# Fitting a minibinder to ribosomal protein uS15

How can a small protein cover exposed hydrophobic side chains while accommodating the positive charges around them? That is the problem posed by the small ribosomal subunit protein uS15 of Rickettsia africae, where arginines and lysines flank a nonpolar patch on the helices and continue along the C-terminal tail.

Target sequence: MSITTERKQQLIKEYAITENDTGSSAVQCAILTERINNLTEHFKSNHKDHTSRRGLLILVGRRRRLLNYIKKNNVSKYLDLISKLGIRKIK

Starting binder, 93 residues: EYFKIVIITVKDPDDDDDVEDYVVFVDFKNNVLTISIFSVDSDGEEEEKEYVLENIDEDDLNIFKKNFEEILKIFLVLFGADPDDDYYFEFLQ

Predicted complex (target, then binder):
């Protein structure tokens, strides 16, 4: 599901705090998270849609690579972001 | 009835390039708990496994929900994941 221009601008305002590479990457992560969440509504009625499952994993992979970039440049910002996104590590 | 989508990322802590993402669907209906694991490998090949647990009552379901992350890790290890890797969970809305 696509994201409206207005929603993109809202996410830019919320996540773009400073003008550095991690700020831009944080915005991209927020946009990808919104797309991921929009796909979950589809899965409530059709979770065996293989095309949508593959699409979900593609979005997740893109977001993970951006998160890894943020982590390498600013661990504190990374930890704050994954907390906001609801990602939890267990071992 | 219960339905949940979980993204699980498994990462070798010593190799940033050794990462696998899984989508897990958890469905409970009519005393049957179904755990479906889906992934795509580096060659683009899709992998899928479904674990069907029958005769699950509400008390059993509550136990699974209370221990959900550890139980899902067990199923991922059965699917082929390395138990010594780092596991990251995201429960989708």
């Amino acid at each position: 599901m696509s994201i409206t221009t207005e929603r993109k601008q809202q996410l830019i305002k919320e996540y773009a705090i400073t003008e550095n590479d991690t700020g831009s990457s944080a915005v991209q992560c927020a946009i990808l998270t919104e797309r991921i969440n929009n796909l979950t509504e589809h899965f409530k009625s059709n979770h065996k849609d293989h095309t949508s499952r593959r699409g979900l994993l593609i979005l997740v992979g893109r977001r993970r690579r951006l998160l890894n970039y943020i982590k390498k440049n600013n661990v504190s910002k990374y930890l704050d972001l994954i907390s906001k996104l609801g990602i939890r590590k267990i071992k | 009835e219960y339905f949940k989508i979980v993204i699980i990322t498994v990462k070798d802590p010593d190799d940033d390039d050794d990462v696998e993402d899984y989508v897990v669907f958890v469905d409970f209906k009519n005393n049957v708990l179904t755990i479906s694991i889906f992934s795509v490998d580096s060659d683009g090949e899709e992998e899928e496994k479904e674990y069907v647990l029958e005769n699950i009552d509400e008390d059993d379901l509550n136990i699974f929900k209370k221990n959900f992350e550890e139980i899902l890790k067990i199923f991922l290890v059965l699917f082929g994941a390395d138990p010594d890797d780092d596991y990251y969970f995201e429960f989708l809305q």

All structures and binding effects described here come from prediction rather than measurement. Mutations are always in the binder, and each variant is compared with its parent, the best design so far.

## Valine 19 to proline, glutamate 90 to aspartate

What do these mutations in strands 2 and 5 do?

Predicted affinity decreases. Pro19 only grazes target Arg64, against which valine rested, while Asp90 keeps the salt bridge to target Arg63. Proline lacks a backbone NH and may disturb the strand, but neither mutation is tested alone.

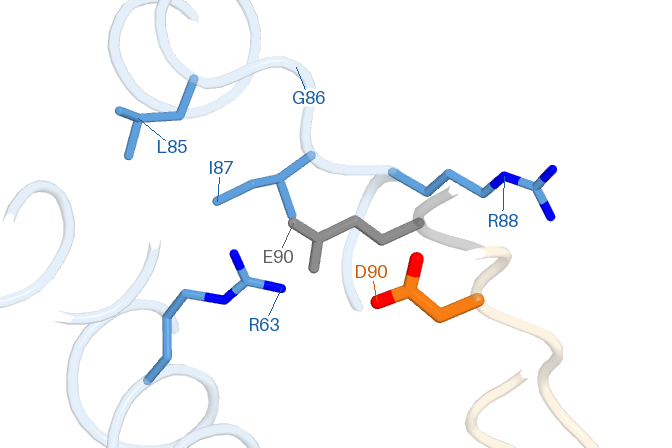
Glutamate 90 to aspartate near target Arg63, with the old side chain gray, the new one orange and target residues blue. The close-ups each come from a single predicted structure, whose polar contacts are dashed; some don't hold up in repeat predictions, and the text doesn't count them.

## Phenylalanine 3 to serine, glutamate 48 to aspartate

How do smaller side chains fare in strands 1 and 4?

The score is about level, so the parent stays. Ser3 gives up phenylalanine's contacts with target Phe43, Lys44 and His47, while Asp48 still pairs with target Arg53. The ring at position 3 appears dispensable here.

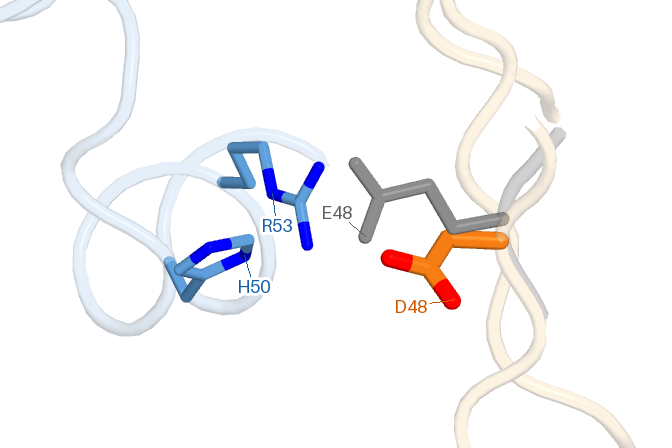
Glutamate 48 to aspartate, with target His50 and Arg53.

## Phenylalanine 3 to methionine, aspartate 21 to alanine, glycine 44 to aspartate

What follows from changing strands 1, 2 and 4 together?

Predicted affinity hardly moves. Met3 retains only target His47, Ala21 loses the salt bridge to target Arg64, and Asp44 loses glycine's backbone hydrogen bond to target Arg54. New interactions, including binder Asp17 with target Lys72, may compensate.

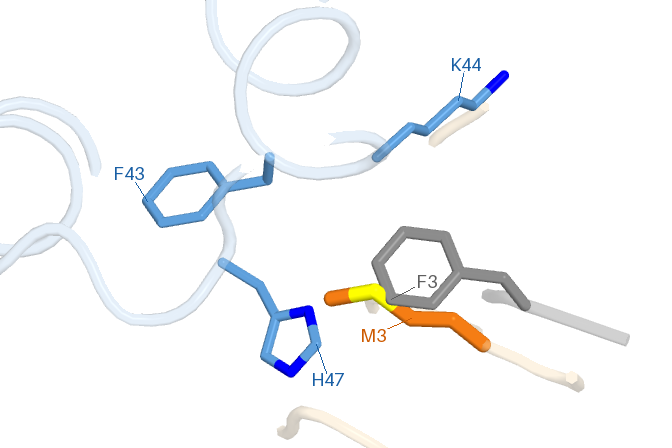
Phenylalanine 3 to methionine, with target Phe43, Lys44 and His47.

## Phenylalanine 3 to valine, tyrosine 87 to arginine, phenylalanine 89 to leucine

What happens when these aromatics in strands 1 and 5 are replaced?

The modelled interface deteriorates. Val3 reaches only target Lys44, Arg87 finds no steady partner, and Leu89 merely brushes the tail. Positive charge beside a basic tail may be unfavorable, though the causes cannot be separated.

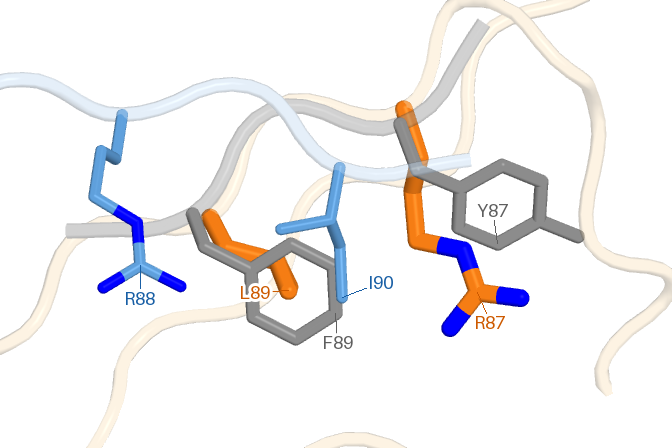
Phenylalanine 89 to leucine and tyrosine 87 to arginine, with target Arg88 and Ile90.

## Valine 40 to isoleucine

Does one more methylene in strand 3 matter?

This variant is superior by the score and becomes the parent. Like valine, Ile40 lies against target Arg54 and Leu57, probably filling the space more fully. Contacts also appear at the tail, including a backbone hydrogen bond from binder Phe89 to target Arg88.

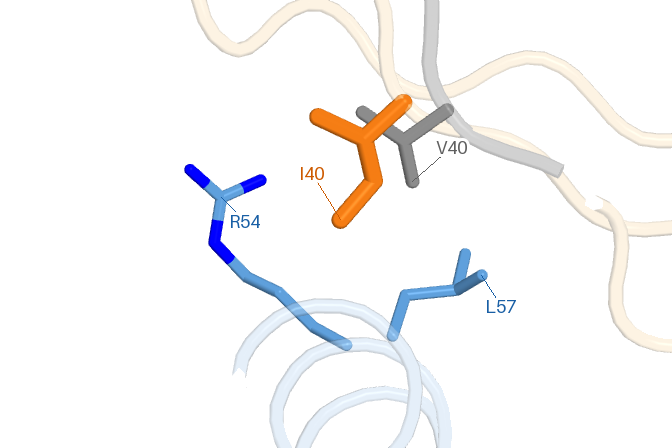
Valine 40 to isoleucine, with target Arg54 and Leu57.

## Isoleucine 5 to histidine

How does an imidazole suit strand 1?

The binder is less likely to bind, by the model. His5 keeps target Thr40 but loses Phe43, and neighboring binder Phe3 loses target His47. A polar ring plausibly fits this largely nonpolar spot poorly.

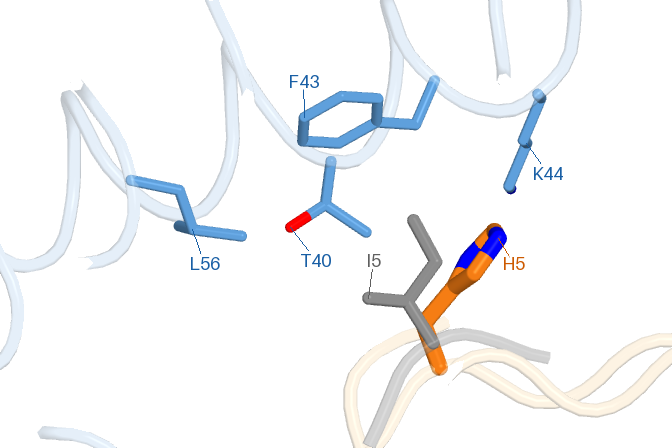
Isoleucine 5 to histidine, with target Thr40 and Phe43.

## Glutamate 69 to alanine, glutamine 93 to asparagine

What comes of shortening side chains in the helix and at the C-terminus?

Predicted affinity increases, and both mutations are carried forward. Ala69 gives up a salt bridge to target Arg88, and Asn93 touches target Thr40 more lightly than glutamine did. Binder Phe89, however, gains a backbone-to-backbone hydrogen bond with target Ile90, suggesting that the tail settles better against strand 5.

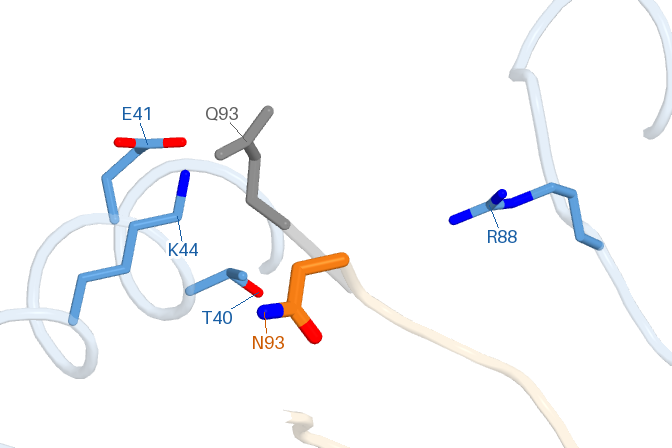
Glutamine 93 to asparagine, with target Thr40 and Arg88.

## Phenylalanine 91 to leucine

What does an aliphatic replacement do in strand 5?

The score is essentially unchanged, and the parent stays. Leu91 preserves the backbone hydrogen bond to target Arg88 and the contact with Ile90, and also leans on Arg88. Either hydrophobic side chain seems adequate.

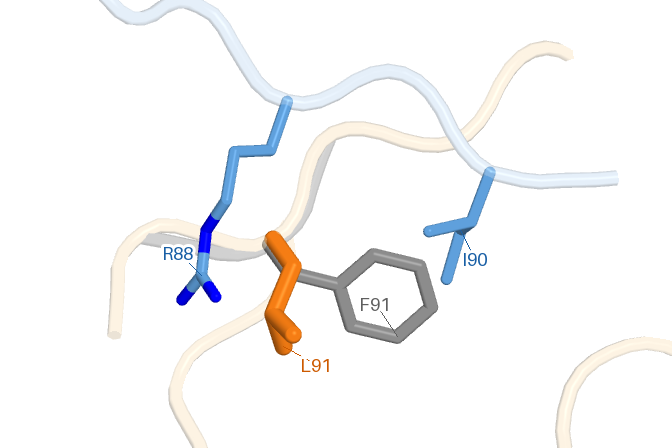
Phenylalanine 91 to leucine, with target Arg88 and Ile90.

## Isoleucine 5 to valine

Does one less methylene in strand 1 matter?

The modelled interface holds steady. Val5 keeps target Thr40 and loses Phe43, just as histidine did. Histidine's penalty therefore probably reflects its polarity or shape more than that missing contact.

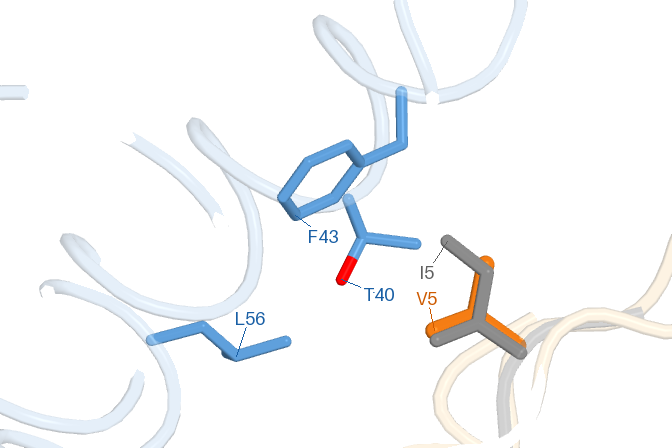
Isoleucine 5 to valine, with target Thr40 and Phe43.

## Valine 23 to alanine, serine 36 to aspartate

How does this pair in strands 2 and 3 fare?

It is expected to enhance affinity, and the variant becomes the parent. Ala23 keeps target Leu57 while releasing Leu56. Asp36 forms a salt bridge to target Arg53, where serine had no steady partner. Charge pairing is a plausible explanation, although the smaller alanine may contribute.

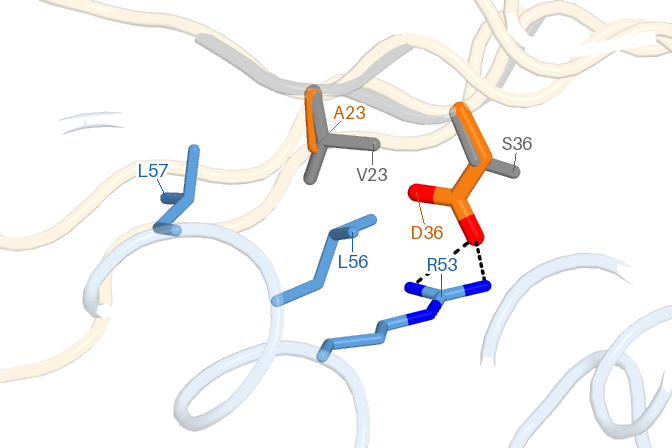
Valine 23 to alanine and serine 36 to aspartate, with target Arg53, Leu56 and Leu57.

## Phenylalanine 68 to leucine, tyrosine 88 to aspartate

What is the effect of these changes in the helix and strand 5?

Predicted affinity stays much the same, so neither is kept. Position 68 has no steady target contact with either residue. Tyr88 rested on target Lys91, whereas Asp88 only skims it and Ile90, without forming a salt bridge.

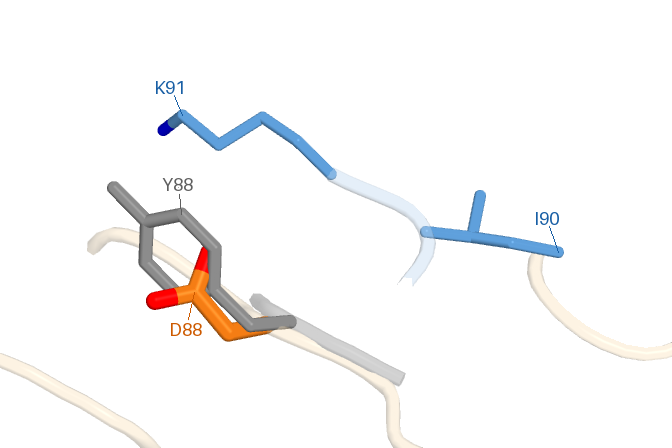
Tyrosine 88 to aspartate, with target Ile90 and Lys91.

## Aspartate 21 to isoleucine, leucine 92 to glutamine

What if strand 2 loses polarity while the terminal loop gains it?

The modelled interface deteriorates sharply. Ile21 trades the salt bridge to target Arg64 for contact with Val60. Gln92 keeps target Thr40 but loses Ile36 and Leu56, which suit leucine better chemically. Since a variant with Ala21 was tolerated, the lost bridge alone is an unlikely explanation.

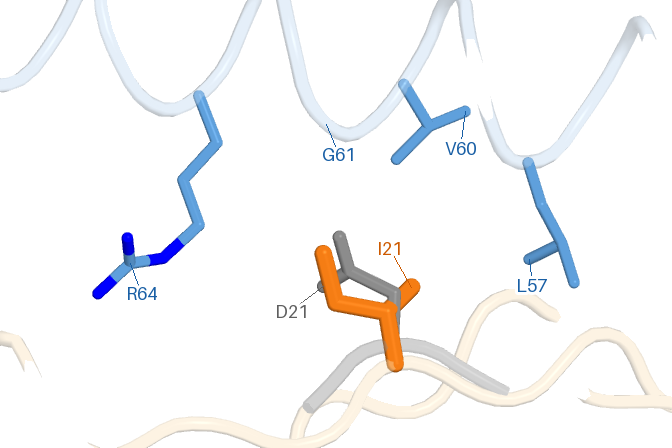
Aspartate 21 to isoleucine, with target Val60 and Arg64.

## Phenylalanine 25 to leucine, aspartate 36 to serine

How does the binder respond to these mutations in strands 2 and 3?

The variant is inferior by the score. Leu25 touches target His47 in place of Phe43 and Arg53, and Ser36 forfeits the salt bridge to Arg53. Both mutations withdraw from the same arginine, and either could be responsible.

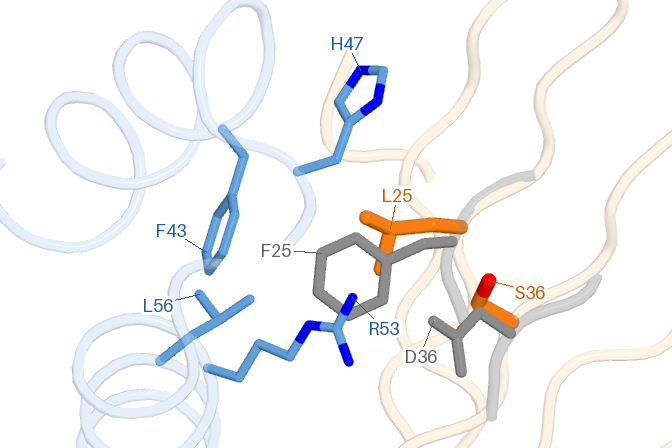
Phenylalanine 25 to leucine and aspartate 36 to serine, with target Phe43, His47 and Arg53.

## Aspartate 27 to tyrosine, tyrosine 88 to aspartate, phenylalanine 91 to leucine

What does this combination in strands 2 and 5 produce?

The modelled interface improves, and all three are carried forward. Tyr27 rests against target His47, which aspartate scarcely reached. Asp88 leaves target Lys91 and now forms a salt bridge with Lys89, while Leu91 nestles against target Arg88 and Ile90. The latter two mutations appeared in neutral variants earlier, which points toward Tyr27 without isolating it.

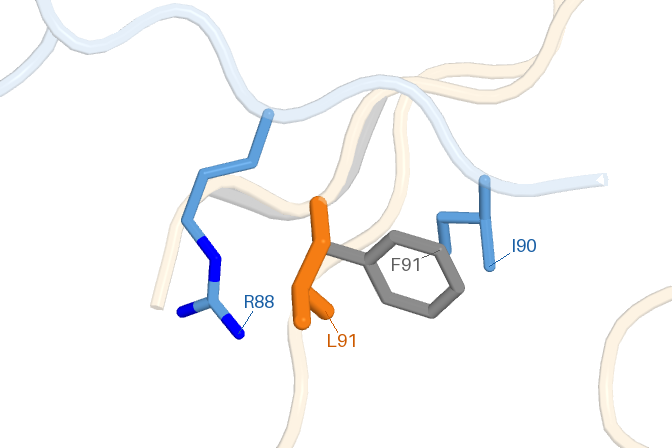
Phenylalanine 91 to leucine, with target Arg88 and Ile90.

## Alanine 23 to tyrosine, phenylalanine 89 to valine

What results from adding a ring to strand 2 and removing one from strand 5?

Predicted affinity decreases greatly. Tyr23 still touches target Leu57, and Val89 keeps its backbone bond and contact with target Ile90, so these contacts do not explain the drop. Elsewhere, binder Ile7 loses target Leu56 and binder Phe38 loses target His50, hinting that tyrosine crowds the interface.

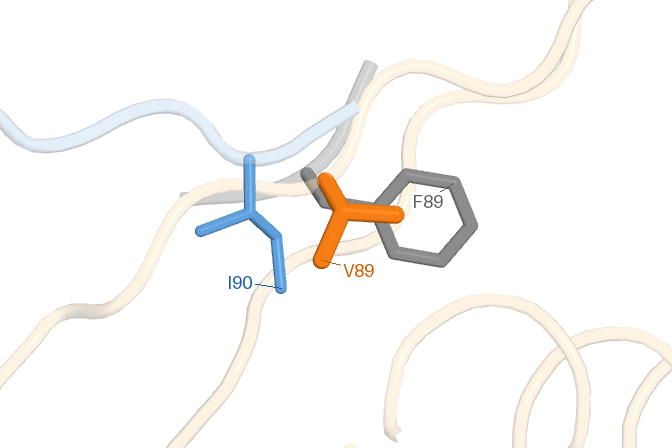
Phenylalanine 89 to valine, with target Ile90.

## Aspartate 21 to tyrosine, alanine 69 to aspartate

How do these substitutions in strand 2 and the helix compare with the parent?

The variant is far less likely to bind, by the model. Tyr21 spreads over target Val60, Gly61 and Arg64 but loses the salt bridge, while Asp69, like alanine, only grazes the tail. Taken with the Ile21 and Ala21 variants, this suggests that position 21 dislikes bulk, though each carries other mutations.

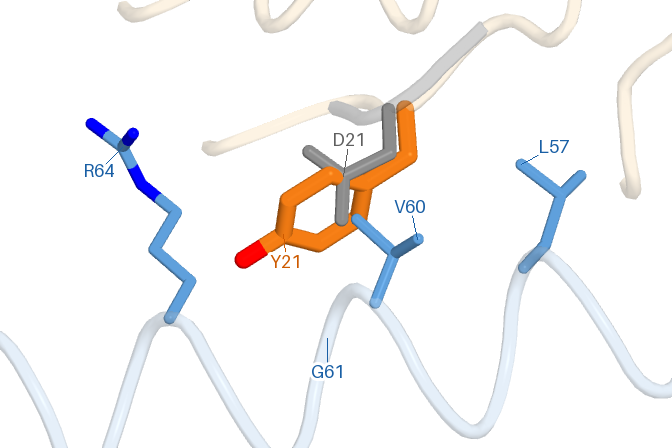
Aspartate 21 to tyrosine, with target Val60, Gly61 and Arg64.

## Isoleucine 7 to glutamine

How does an amide suit strand 1?

It is expected to reduce affinity. Isoleucine covers target Leu56 and Val60, whereas Gln7 keeps only Val60. Those nonpolar side chains offer an amide no hydrogen-bonding partner, which probably accounts for the cost.

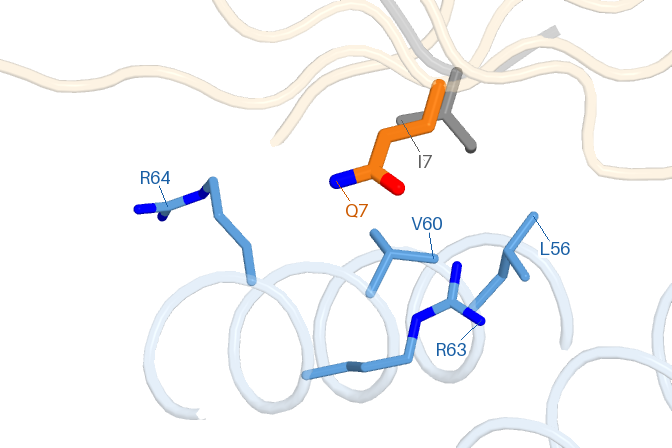
Isoleucine 7 to glutamine, with target Leu56 and Val60.

## Phenylalanine 25 to leucine

What does this strand 2 mutation do alone?

Predicted affinity decreases. Leu25 again exchanges target Phe43 and Arg53 for His47, this time with binder Asp36 in place. A flat aromatic ring likely fits better between a phenyl ring and an arginine.

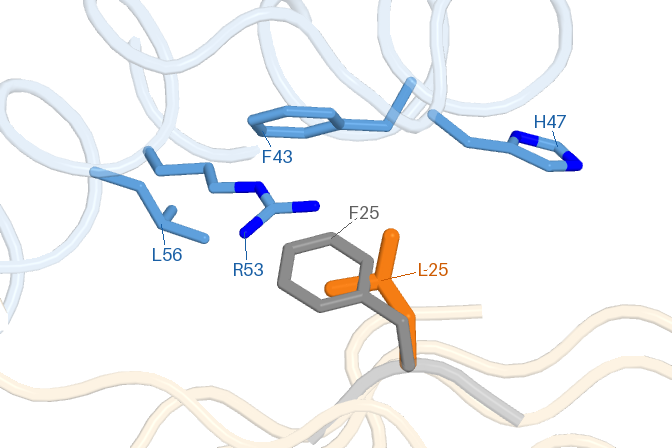
Phenylalanine 25 to leucine, with target Phe43, His47 and Arg53.

## The resulting design

The best design carries Ala23, Tyr27, Asp36, Ile40, Ala69, Asp88, Leu91 and Asn93. It is far superior to the start by the score, and its interface is predicted with confidence.

Final sequence: EYFKIVIITVKDPDDDDDVEDYAVFVYFKNNVLTIDIFSIDSDGEEEEKEYVLENIDEDDLNIFKKNFAEILKIFLVLFGADPDDDYDFELLN

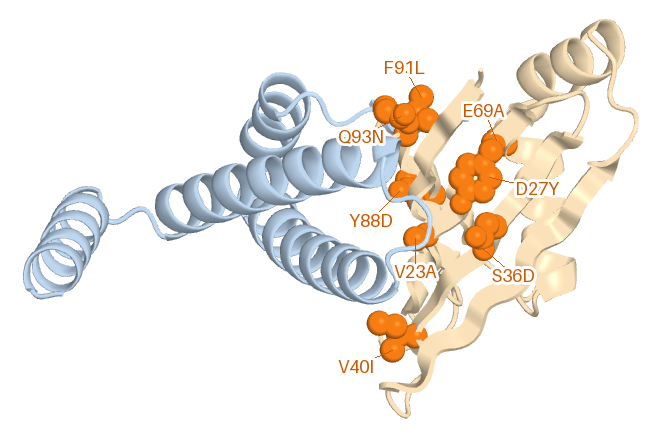
The final complex, with the target pale blue, the binder pale orange and side chains that differ from the start as orange spheres.

## What this target wants

The predictions favor hydrophobic cover for the target's helices: binder Ile7 over target Leu56 and Val60, Phe25 against Phe43 and Arg53, and Ile40 against Arg54 and Leu57. Single mutations support each choice, and binder position 5 accepts isoleucine or valine. Binder Phe38, Leu92 and Tyr27 extend this cover, though their separate contributions are untested.

Around that patch, the favored design places acids opposite bases: binder Asp36 and Glu48 at target Arg53 and Lys48, Glu46 at Arg54, Asp21 at Arg64, Glu90 at Arg63 and Asp88 at Lys89. Along the tail, binder positions 89 and 91 supply backbone hydrogen bonds and nonpolar contact with target Ile90.

The predictions argue against polar replacements at binder positions 5 and 7 and against leucine at 25. Less certainly, because those variants combine mutations, they disfavor bulky residues at 21 and 23, glutamine at 92 and proline at 19.